Engineer: The target is a DUF4325 domain-containing protein: MMKKIELDFDRYDRTLISLSGRKFGEKTYNDQVAPYIEKQEKVTLVFPDKIEVVASSFVQGLFYKELEEIGLNSVKSKFTIESKVNGFAQNFWGSLD

The starting design is a 63-residue minibinder: SNQFFPLTVAEKIEFIGAIILRILSKFKTKAARDVAELALRLIFVFGDYDRAIEELRRFLREN

Predicted starting complex, target first:
């Protein structure tokens, strides 16, 4: 594992505890993921504890470019999702199934 | 303040469902069931998706 990125949603809105929308997902990827990853690098994305809900539209937006370039199986292999919220990662990946 | 982009109606409906599921999973109270019921009424009776989202987010934030 070569890269761990701690996502920050307070930079957008300090009251955020839930995430939704494809455009917001795409913005998050472009702002906080794309600039810091290399093509052959495994990546862990860490969601802040205060984020309790992530809607499917957000996940689809977040990974739109990666899905387009390398496909679902490779995205699941390349990225790991971390959160202290129980079941978060399973719910996150379910958004792409 | 709101930093994320406007949601489509379909995105709002999915978001409402996701928040309701989180609230009902996290809280086993009448208040949680009441806010979920309020949100569903706002959607299906009044067509007010934004207010439904607001009420659900407020509940989750305050509890």
């Amino acid at each position: 594992m070569m890269k761990k990125i701690e996502l920050d949603f307070d930079r957008y809105d300090r009251t955020l505890i839930s995430l939704s929308g494809r455009k917001f997902g795409e913005k998050t990827y472009n702002d906080q993921v794309a600039p810091y990853i290399e093509k052959q690098e495994k990546v862990t994305l860490v969601f802040p504890d205060k984020i309790e809900v992530v809607a499917s539209s957000f996940v689809q937006g977040l990974f739109y470019k990666e899905l387009e370039e390398i496909g679902l199986n490779s995205v699941k292999s390349k990225f790991t999702i971390e959160s202290k919220v129980n079941g978060f990662a399973q719910n996150f990946w379910g958004s792409l199934d | 303040s709101n930093q994320f982009f406007p949601l489509t109606v379909a995105e709002k409906i999915e978001f409402i469902g996701a928040i309701i599921l989180r609230i009902l999973s996290k809280f086993k109270t009448k208040a949680a069931r009441d806010v979920a019921e309020l949100a569903l009424r706002l959607i299906f009776v009044f067509g007010d998706y934004d207010r439904a989202i607001e009420e659900l987010r407020r509940f989750l934030r305050e509890n």

Where do they meet?

Analyst: The site takes in the target's loop from Tyr12 to Gly21, the helical residues Arg22, Lys23, Phe24 and Lys27, a stretch from Glu52 to Ser57, and Val85, Asn86 and Asn91. Every structure and shift in binding here is computed, not measured.

Engineer: Binder Leu60, in helix 3, rests against target Ile17 and Glu52. Would L60V tighten or loosen the grip?

Analyst: Loosen it sharply, by prediction. No reliable pose emerges, but valine is shorter and less suited to helices, so it may fail to reach that patch.

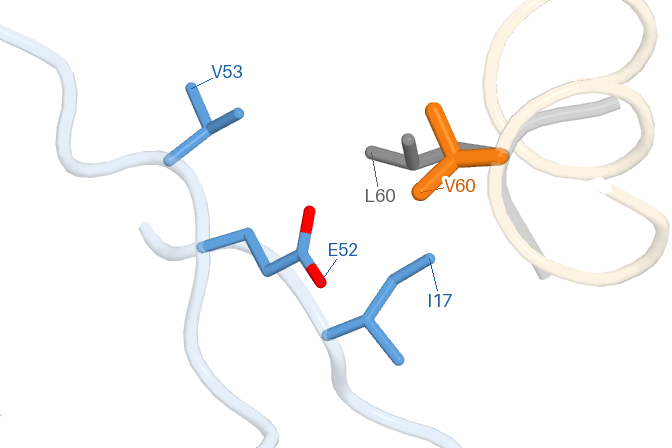
L60V beside target Ile17, Glu52 and Val53, with the old side chain gray, the new one orange and target residues blue. Here and below, any dashes link polar atoms that lie close in one sampled model; the text follows the consensus of the predictions, so the two can differ.

Engineer: Leu7, in the binder's opening loop, touches target Ser20. Does L7N reduce binding?

Analyst: Yes, predicted binding falls steeply. The binder cannot be placed with confidence; a polar amide may be a poor substitute for leucine's nonpolar surface.

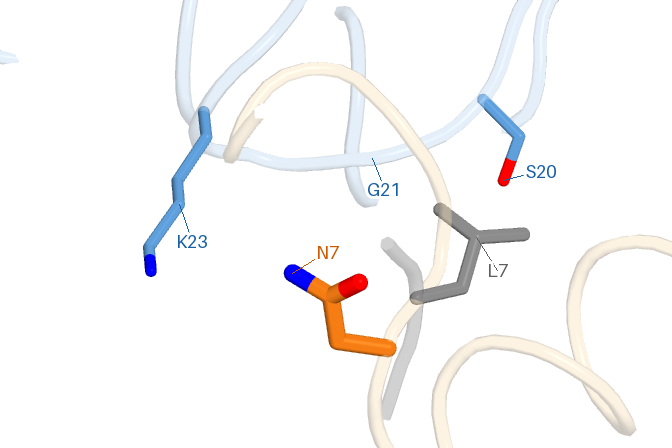
L7N laid onto the earlier design's pose, near target Ser20, Gly21 and Lys23.

Engineer: Tell me whether L7T, at that same contact with target Ser20, improves affinity.

Analyst: No, predicted affinity drops heavily, so the start remains the current lead. Again the pose is uncertain. Both replacements are smaller and more polar, suggesting that leucine's hydrophobic bulk matters.

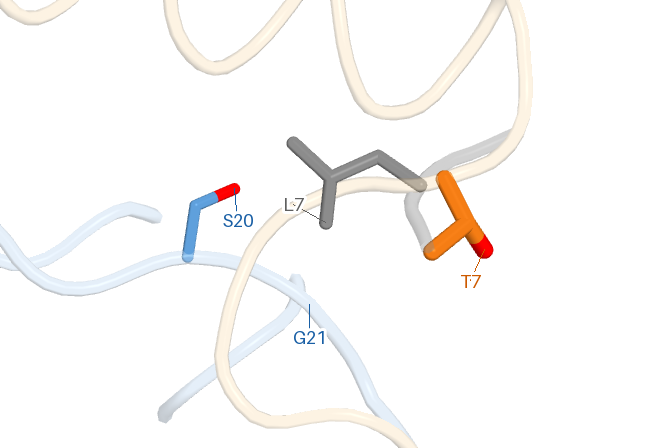
L7T laid onto the earlier design's pose, near target Ser20 and Gly21.

Engineer: Binder Glu14, in helix 1, touches target Ala55 and Ser56 and hydrogen-bonds to the latter's backbone. Is E14D likely to make the binder stickier?

Analyst: Yes, likely stickier in the model, and it becomes the current lead. Asp14 bonds to the backbones of both target Ser56 and Ser57, so the shorter chain probably positions its carboxylate better. Binder Phe4 also gains contact with target Tyr12, and binder Ala18 with target Ala55.

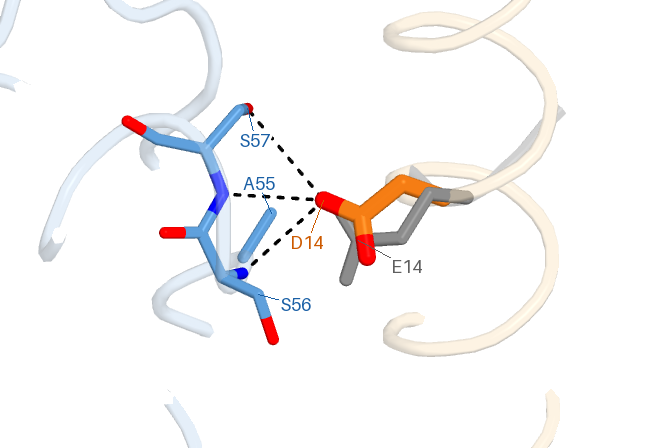
E14D beside target Ala55, Ser56 and Ser57.

Engineer: Is D14Y, replacing that partner of target Ser56 and Ser57, a gain-of-affinity swap?

Analyst: No, it greatly reduces predicted affinity. There is no dependable pose, but a large neutral ring presumably cannot mimic a compact carboxylate accepting backbone hydrogen bonds.

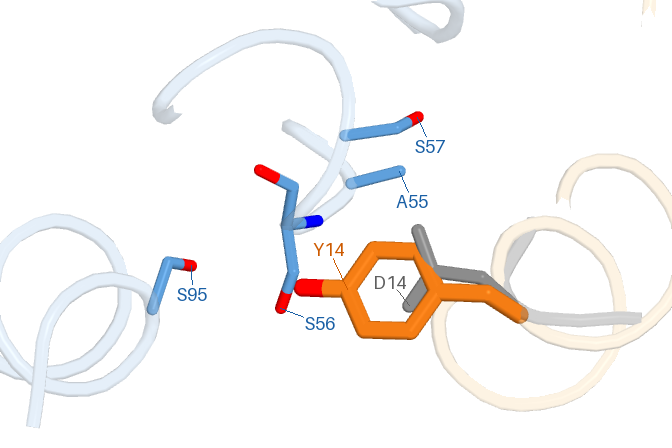
D14Y laid onto the earlier design's pose, near target Ala55, Ser56, Ser57 and Ser95.

Engineer: Phe4, in the binder's loop, lies against target Tyr12, Phe24 and Lys27. If the F4P variant were made, would it lose grip?

Analyst: No, its grip is predicted to tighten, and the swap is kept. Pro4 touches only target Phe24, but binder Gln3 now bonds to the backbones of target Ser18 and Ser20. Proline may stiffen the loop in a useful shape. The salt bridge from binder Glu11 to target Arg22 is lost.

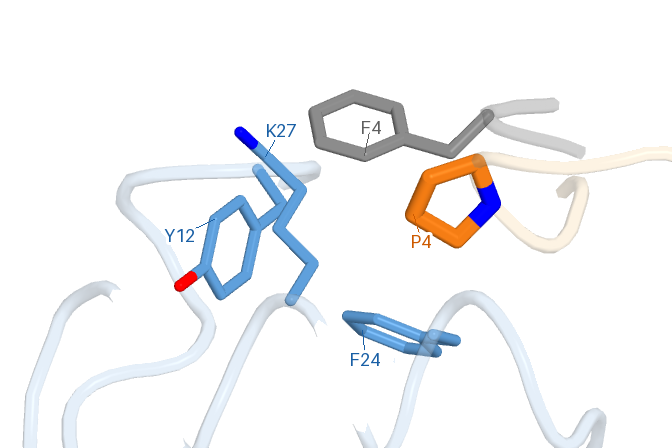
F4P beside target Tyr12, Phe24 and Lys27.

Engineer: Binder Phe5, in the loop, covers target Lys23, Phe24 and Lys27, while binder Ala18, in helix 1, meets target Ala55. Would F5V + A18Y tighten or loosen the grip?

Analyst: Loosen it greatly, by prediction, with no trustworthy pose. Valine may cover too little, or tyrosine may crowd the target; this round cannot separate them.

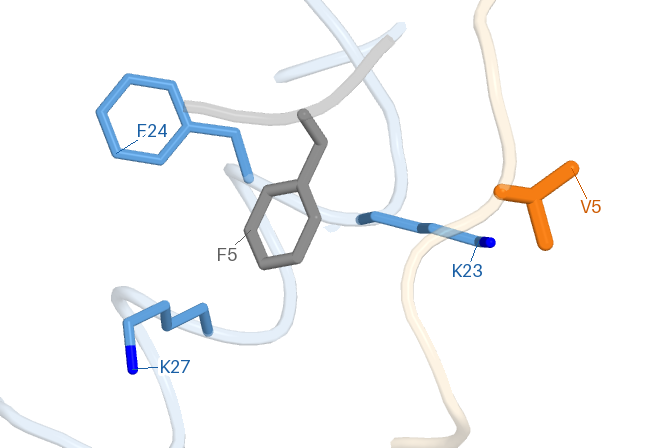
F5V laid onto the earlier design's pose, near target Lys23, Phe24 and Lys27.

Engineer: Binder Phe44, in helix 2, has no lasting contact with the target. Does F44R reduce binding?

Analyst: No, it increases predicted binding and joins the current lead. Arg44 makes no stable contact either, although binder Glu11 regains its bridge to target Arg22. Direct contacts do not explain this gain.

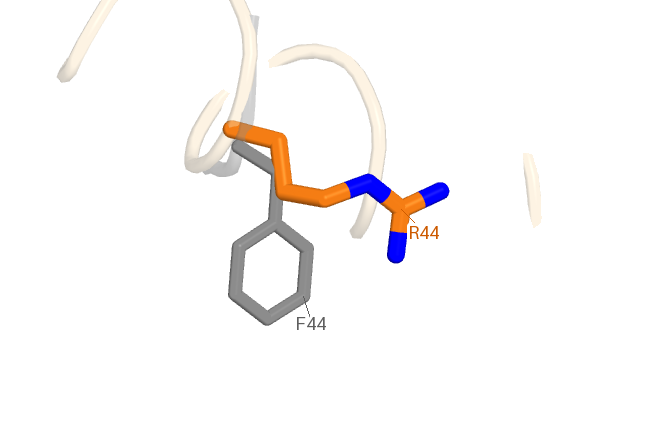
F44R, with no target residue close enough to draw.

Engineer: Binder Leu21, in helix 1, and Ile43, in helix 2, also lack consistent target contacts. Tell me whether L21K + I43A improves affinity.

Analyst: Yes, predicted affinity improves, and both carry forward. Lys21 hydrogen-bonds to target Asn91, while Ala43 still has no partner there. Binder Asn2 leaves target Leu16, and the Glu11 bridge drops out. Lysine's long polar reach may help, but neither swap can be credited alone.

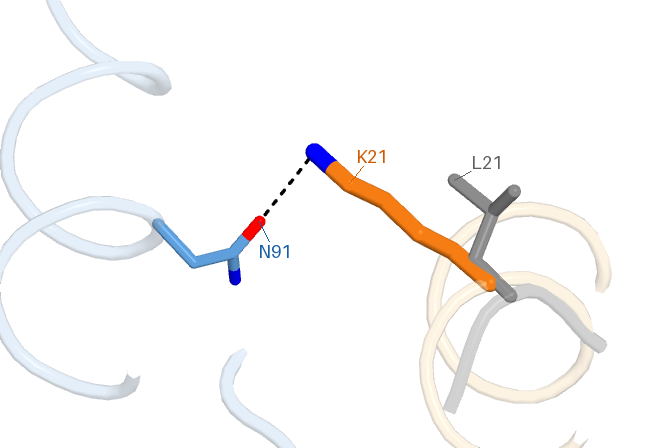
L21K beside target Asn91.

Engineer: Binder Lys26, in helix 1, forms a salt bridge with target Glu52. Is K26L likely to make the binder stickier?

Analyst: No, it is expected to be far less sticky. Leu26 only grazes Glu52, and losing the charge pair is the likely cause. Binder Asn2, Gln3 and Leu60 also lose contacts with target Thr15, Leu19 and Glu52, respectively.

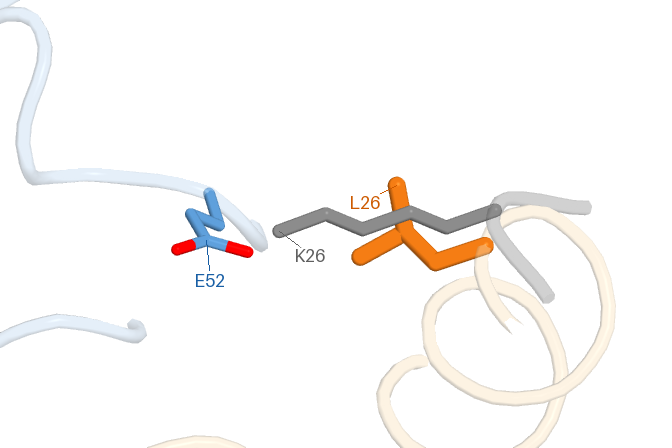
K26L beside target Glu52.

Engineer: Binder Arg57, in helix 3, just brushes target Thr15, Ile17 and Ser18. Is R57E a gain-of-affinity swap?

Analyst: Yes, computed affinity improves, making this the current lead. Glu57 hydrogen-bonds to target Ser18. Binder Arg61 now meets target Ile17 and bonds to the backbone of target Thr15, and the Glu11 bridge returns. An acid one helical turn from Arg61 may help orient that arginine.

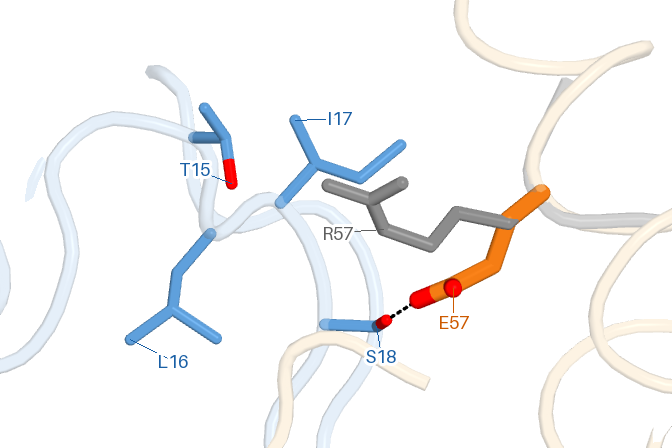
R57E beside target Thr15, Leu16, Ile17 and Ser18.

Engineer: Binder Phe5 still covers target Lys23, Phe24 and Lys27. If F5V were made alone, would the binder lose grip?

Analyst: Yes, its modelled grip would loosen. Val5 keeps target Lys23 and Phe24 but misses Lys27, probably for lack of reach. Despite some new packing elsewhere, binder Asn2 loses its bonds to target Thr15, suggesting the ring also helps seat the loop.

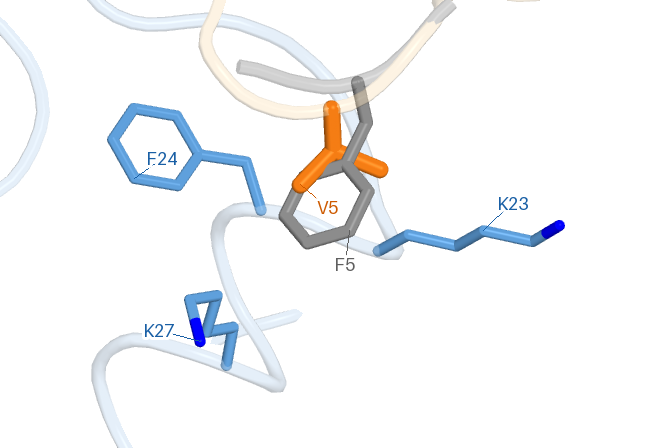
F5V beside target Lys23, Phe24 and Lys27.

Engineer: In helix 1, binder Ile19 scarcely reaches target Val53, while binder Arg22 rests on that valine and pairs with target Glu52. Would I19L + R22Y tighten or loosen the grip?

Analyst: Likely neither, by prediction, so the current lead stands. Leu19 settles against target Val53, and Tyr22 hydrogen-bonds to target Glu52 while touching Val53 and Val85. Added packing may offset the loss of the charge pair, the Glu11 bridge and binder Lys21's bond to target Asn91.

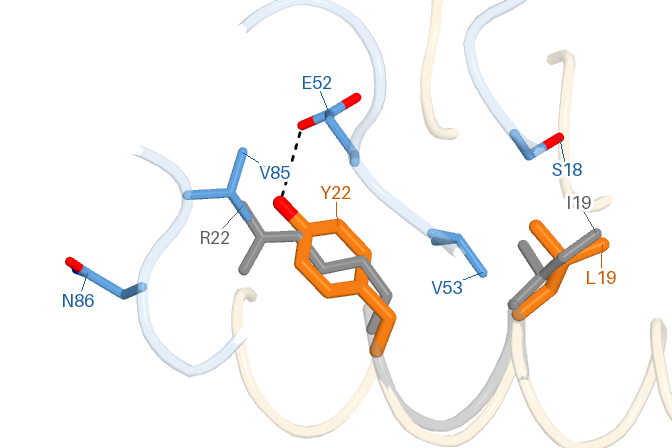
I19L + R22Y beside target Ser18, Glu52, Val53, Val85 and Asn86.

Engineer: Binder Pro4 touches target Phe24, and binder Leu60 touches target Ile17. Does P4M + L60W reduce binding?

Analyst: Yes, predicted binding falls a long way. Met4 meets target Tyr12 and Lys27, and Trp60 meets target Ile17 and Glu52, but binder Asn2 and Gln3 lose hydrogen bonds to target Thr15 and Ser18. A floppier loop or an oversized ring could be responsible.

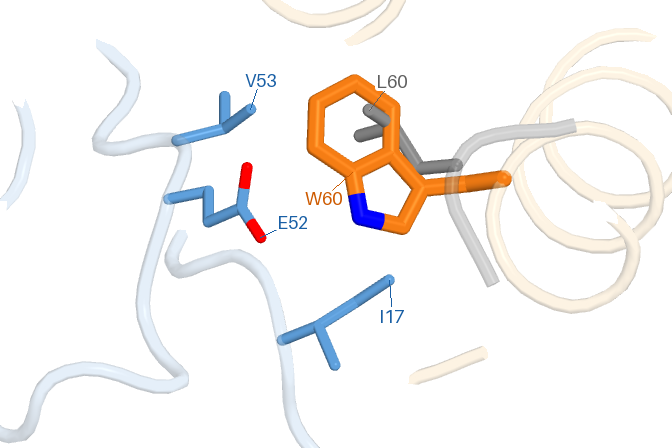
L60W beside target Ile17, Glu52 and Val53.

Engineer: Back at binder Phe5, against target Lys23, Phe24 and Lys27, tell me whether F5Y improves affinity.

Analyst: No, predicted affinity is about steady, and Phe5 stays. Tyrosine keeps the same partners. Set beside valine's result, that suggests the ring does the work and the hydroxyl adds little.

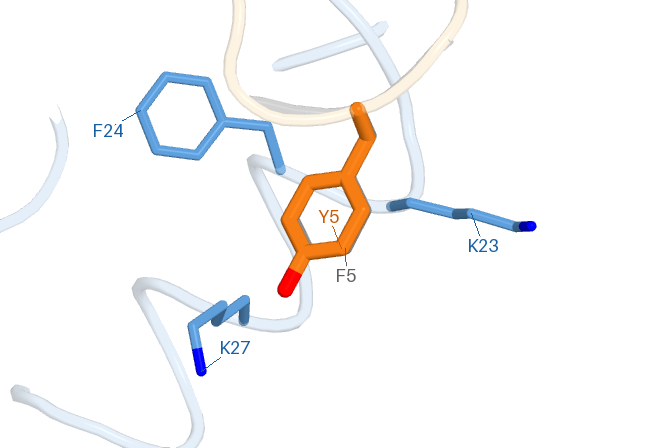
F5Y beside target Lys23, Phe24 and Lys27.

Engineer: Binder Arg61, in helix 3, lies against target Thr15 and Ile17 and bonds to the threonine's backbone. Is R61K likely to make the binder stickier?

Analyst: No, likely unchanged in the model, so Arg61 remains. Lys61 keeps only target Ile17, and the Glu11 bridge disappears. A long, positive side chain may be enough here without the backbone bond.

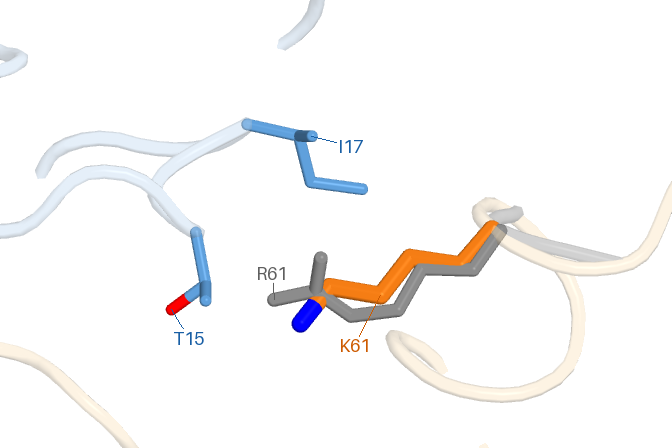
R61K beside target Thr15 and Ile17.

Engineer: Gln3, in the binder's loop, bonds to the backbones of target Ser18 and Ser20 and touches Leu19 between them. Is Q3R a gain-of-affinity swap?

Analyst: No, it reduces predicted affinity. Arg3 retains only the Ser18 bond, and binder Asn2, Glu11 and Asp14 lose contacts too. Glutamine's amide can both donate and accept hydrogen bonds, which may suit this backbone better than arginine's donor-only tip.

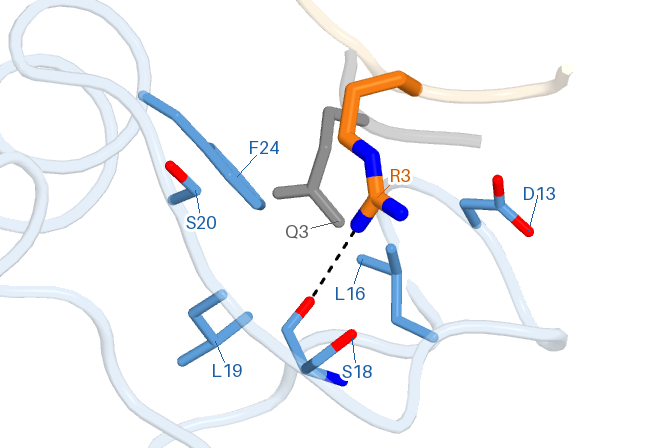
Q3R beside target Asp13, Leu16, Ser18, Leu19, Ser20 and Phe24.

Engineer: Which design ranks best overall?

Analyst: The one carrying F4P + E14D + L21K + I43A + F44R + R57E, predicted to bind far better than the start, with a confidently modelled interface: SNQPFPLTVAEKIDFIGAIIKRILSKFKTKAARDVAELALRLARVFGDYDRAIEELERFLREN

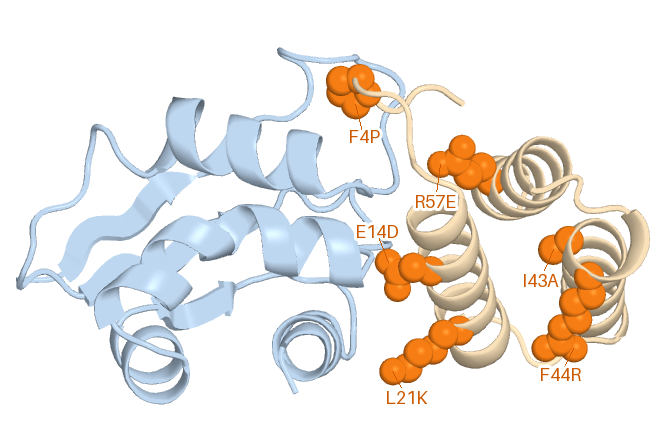
The final complex, with the target pale blue, the binder pale orange and side chains that differ from the start as orange spheres.

Engineer: What does this target want from a binder?

Analyst: In the binder's opening loop, the predictions favor Gln3 for bonding to the target's backbone, a rigid Pro4, an aromatic ring at position 5 over target Lys23, Phe24 and Lys27, and hydrophobic Leu7 against target Ser20.

In helix 1, they favor the short acid Asp14 at target Ser56 and Ser57, and positive Lys26 opposite target Glu52. In helix 3, they favor Glu57 at target Ser18, with Leu60 and either arginine or lysine at position 61 against target Ile17. Binder Lys21 and Ala43 are supported only as a pair, and Arg44 helps for unclear reasons. The bridge from binder Glu11 comes and goes without tracking the outcome.

The predictions argue against small polar residues at binder position 7, valine at 5 or 60, tyrosine at 14, arginine at 3, and trading the charge at 26 for leucine.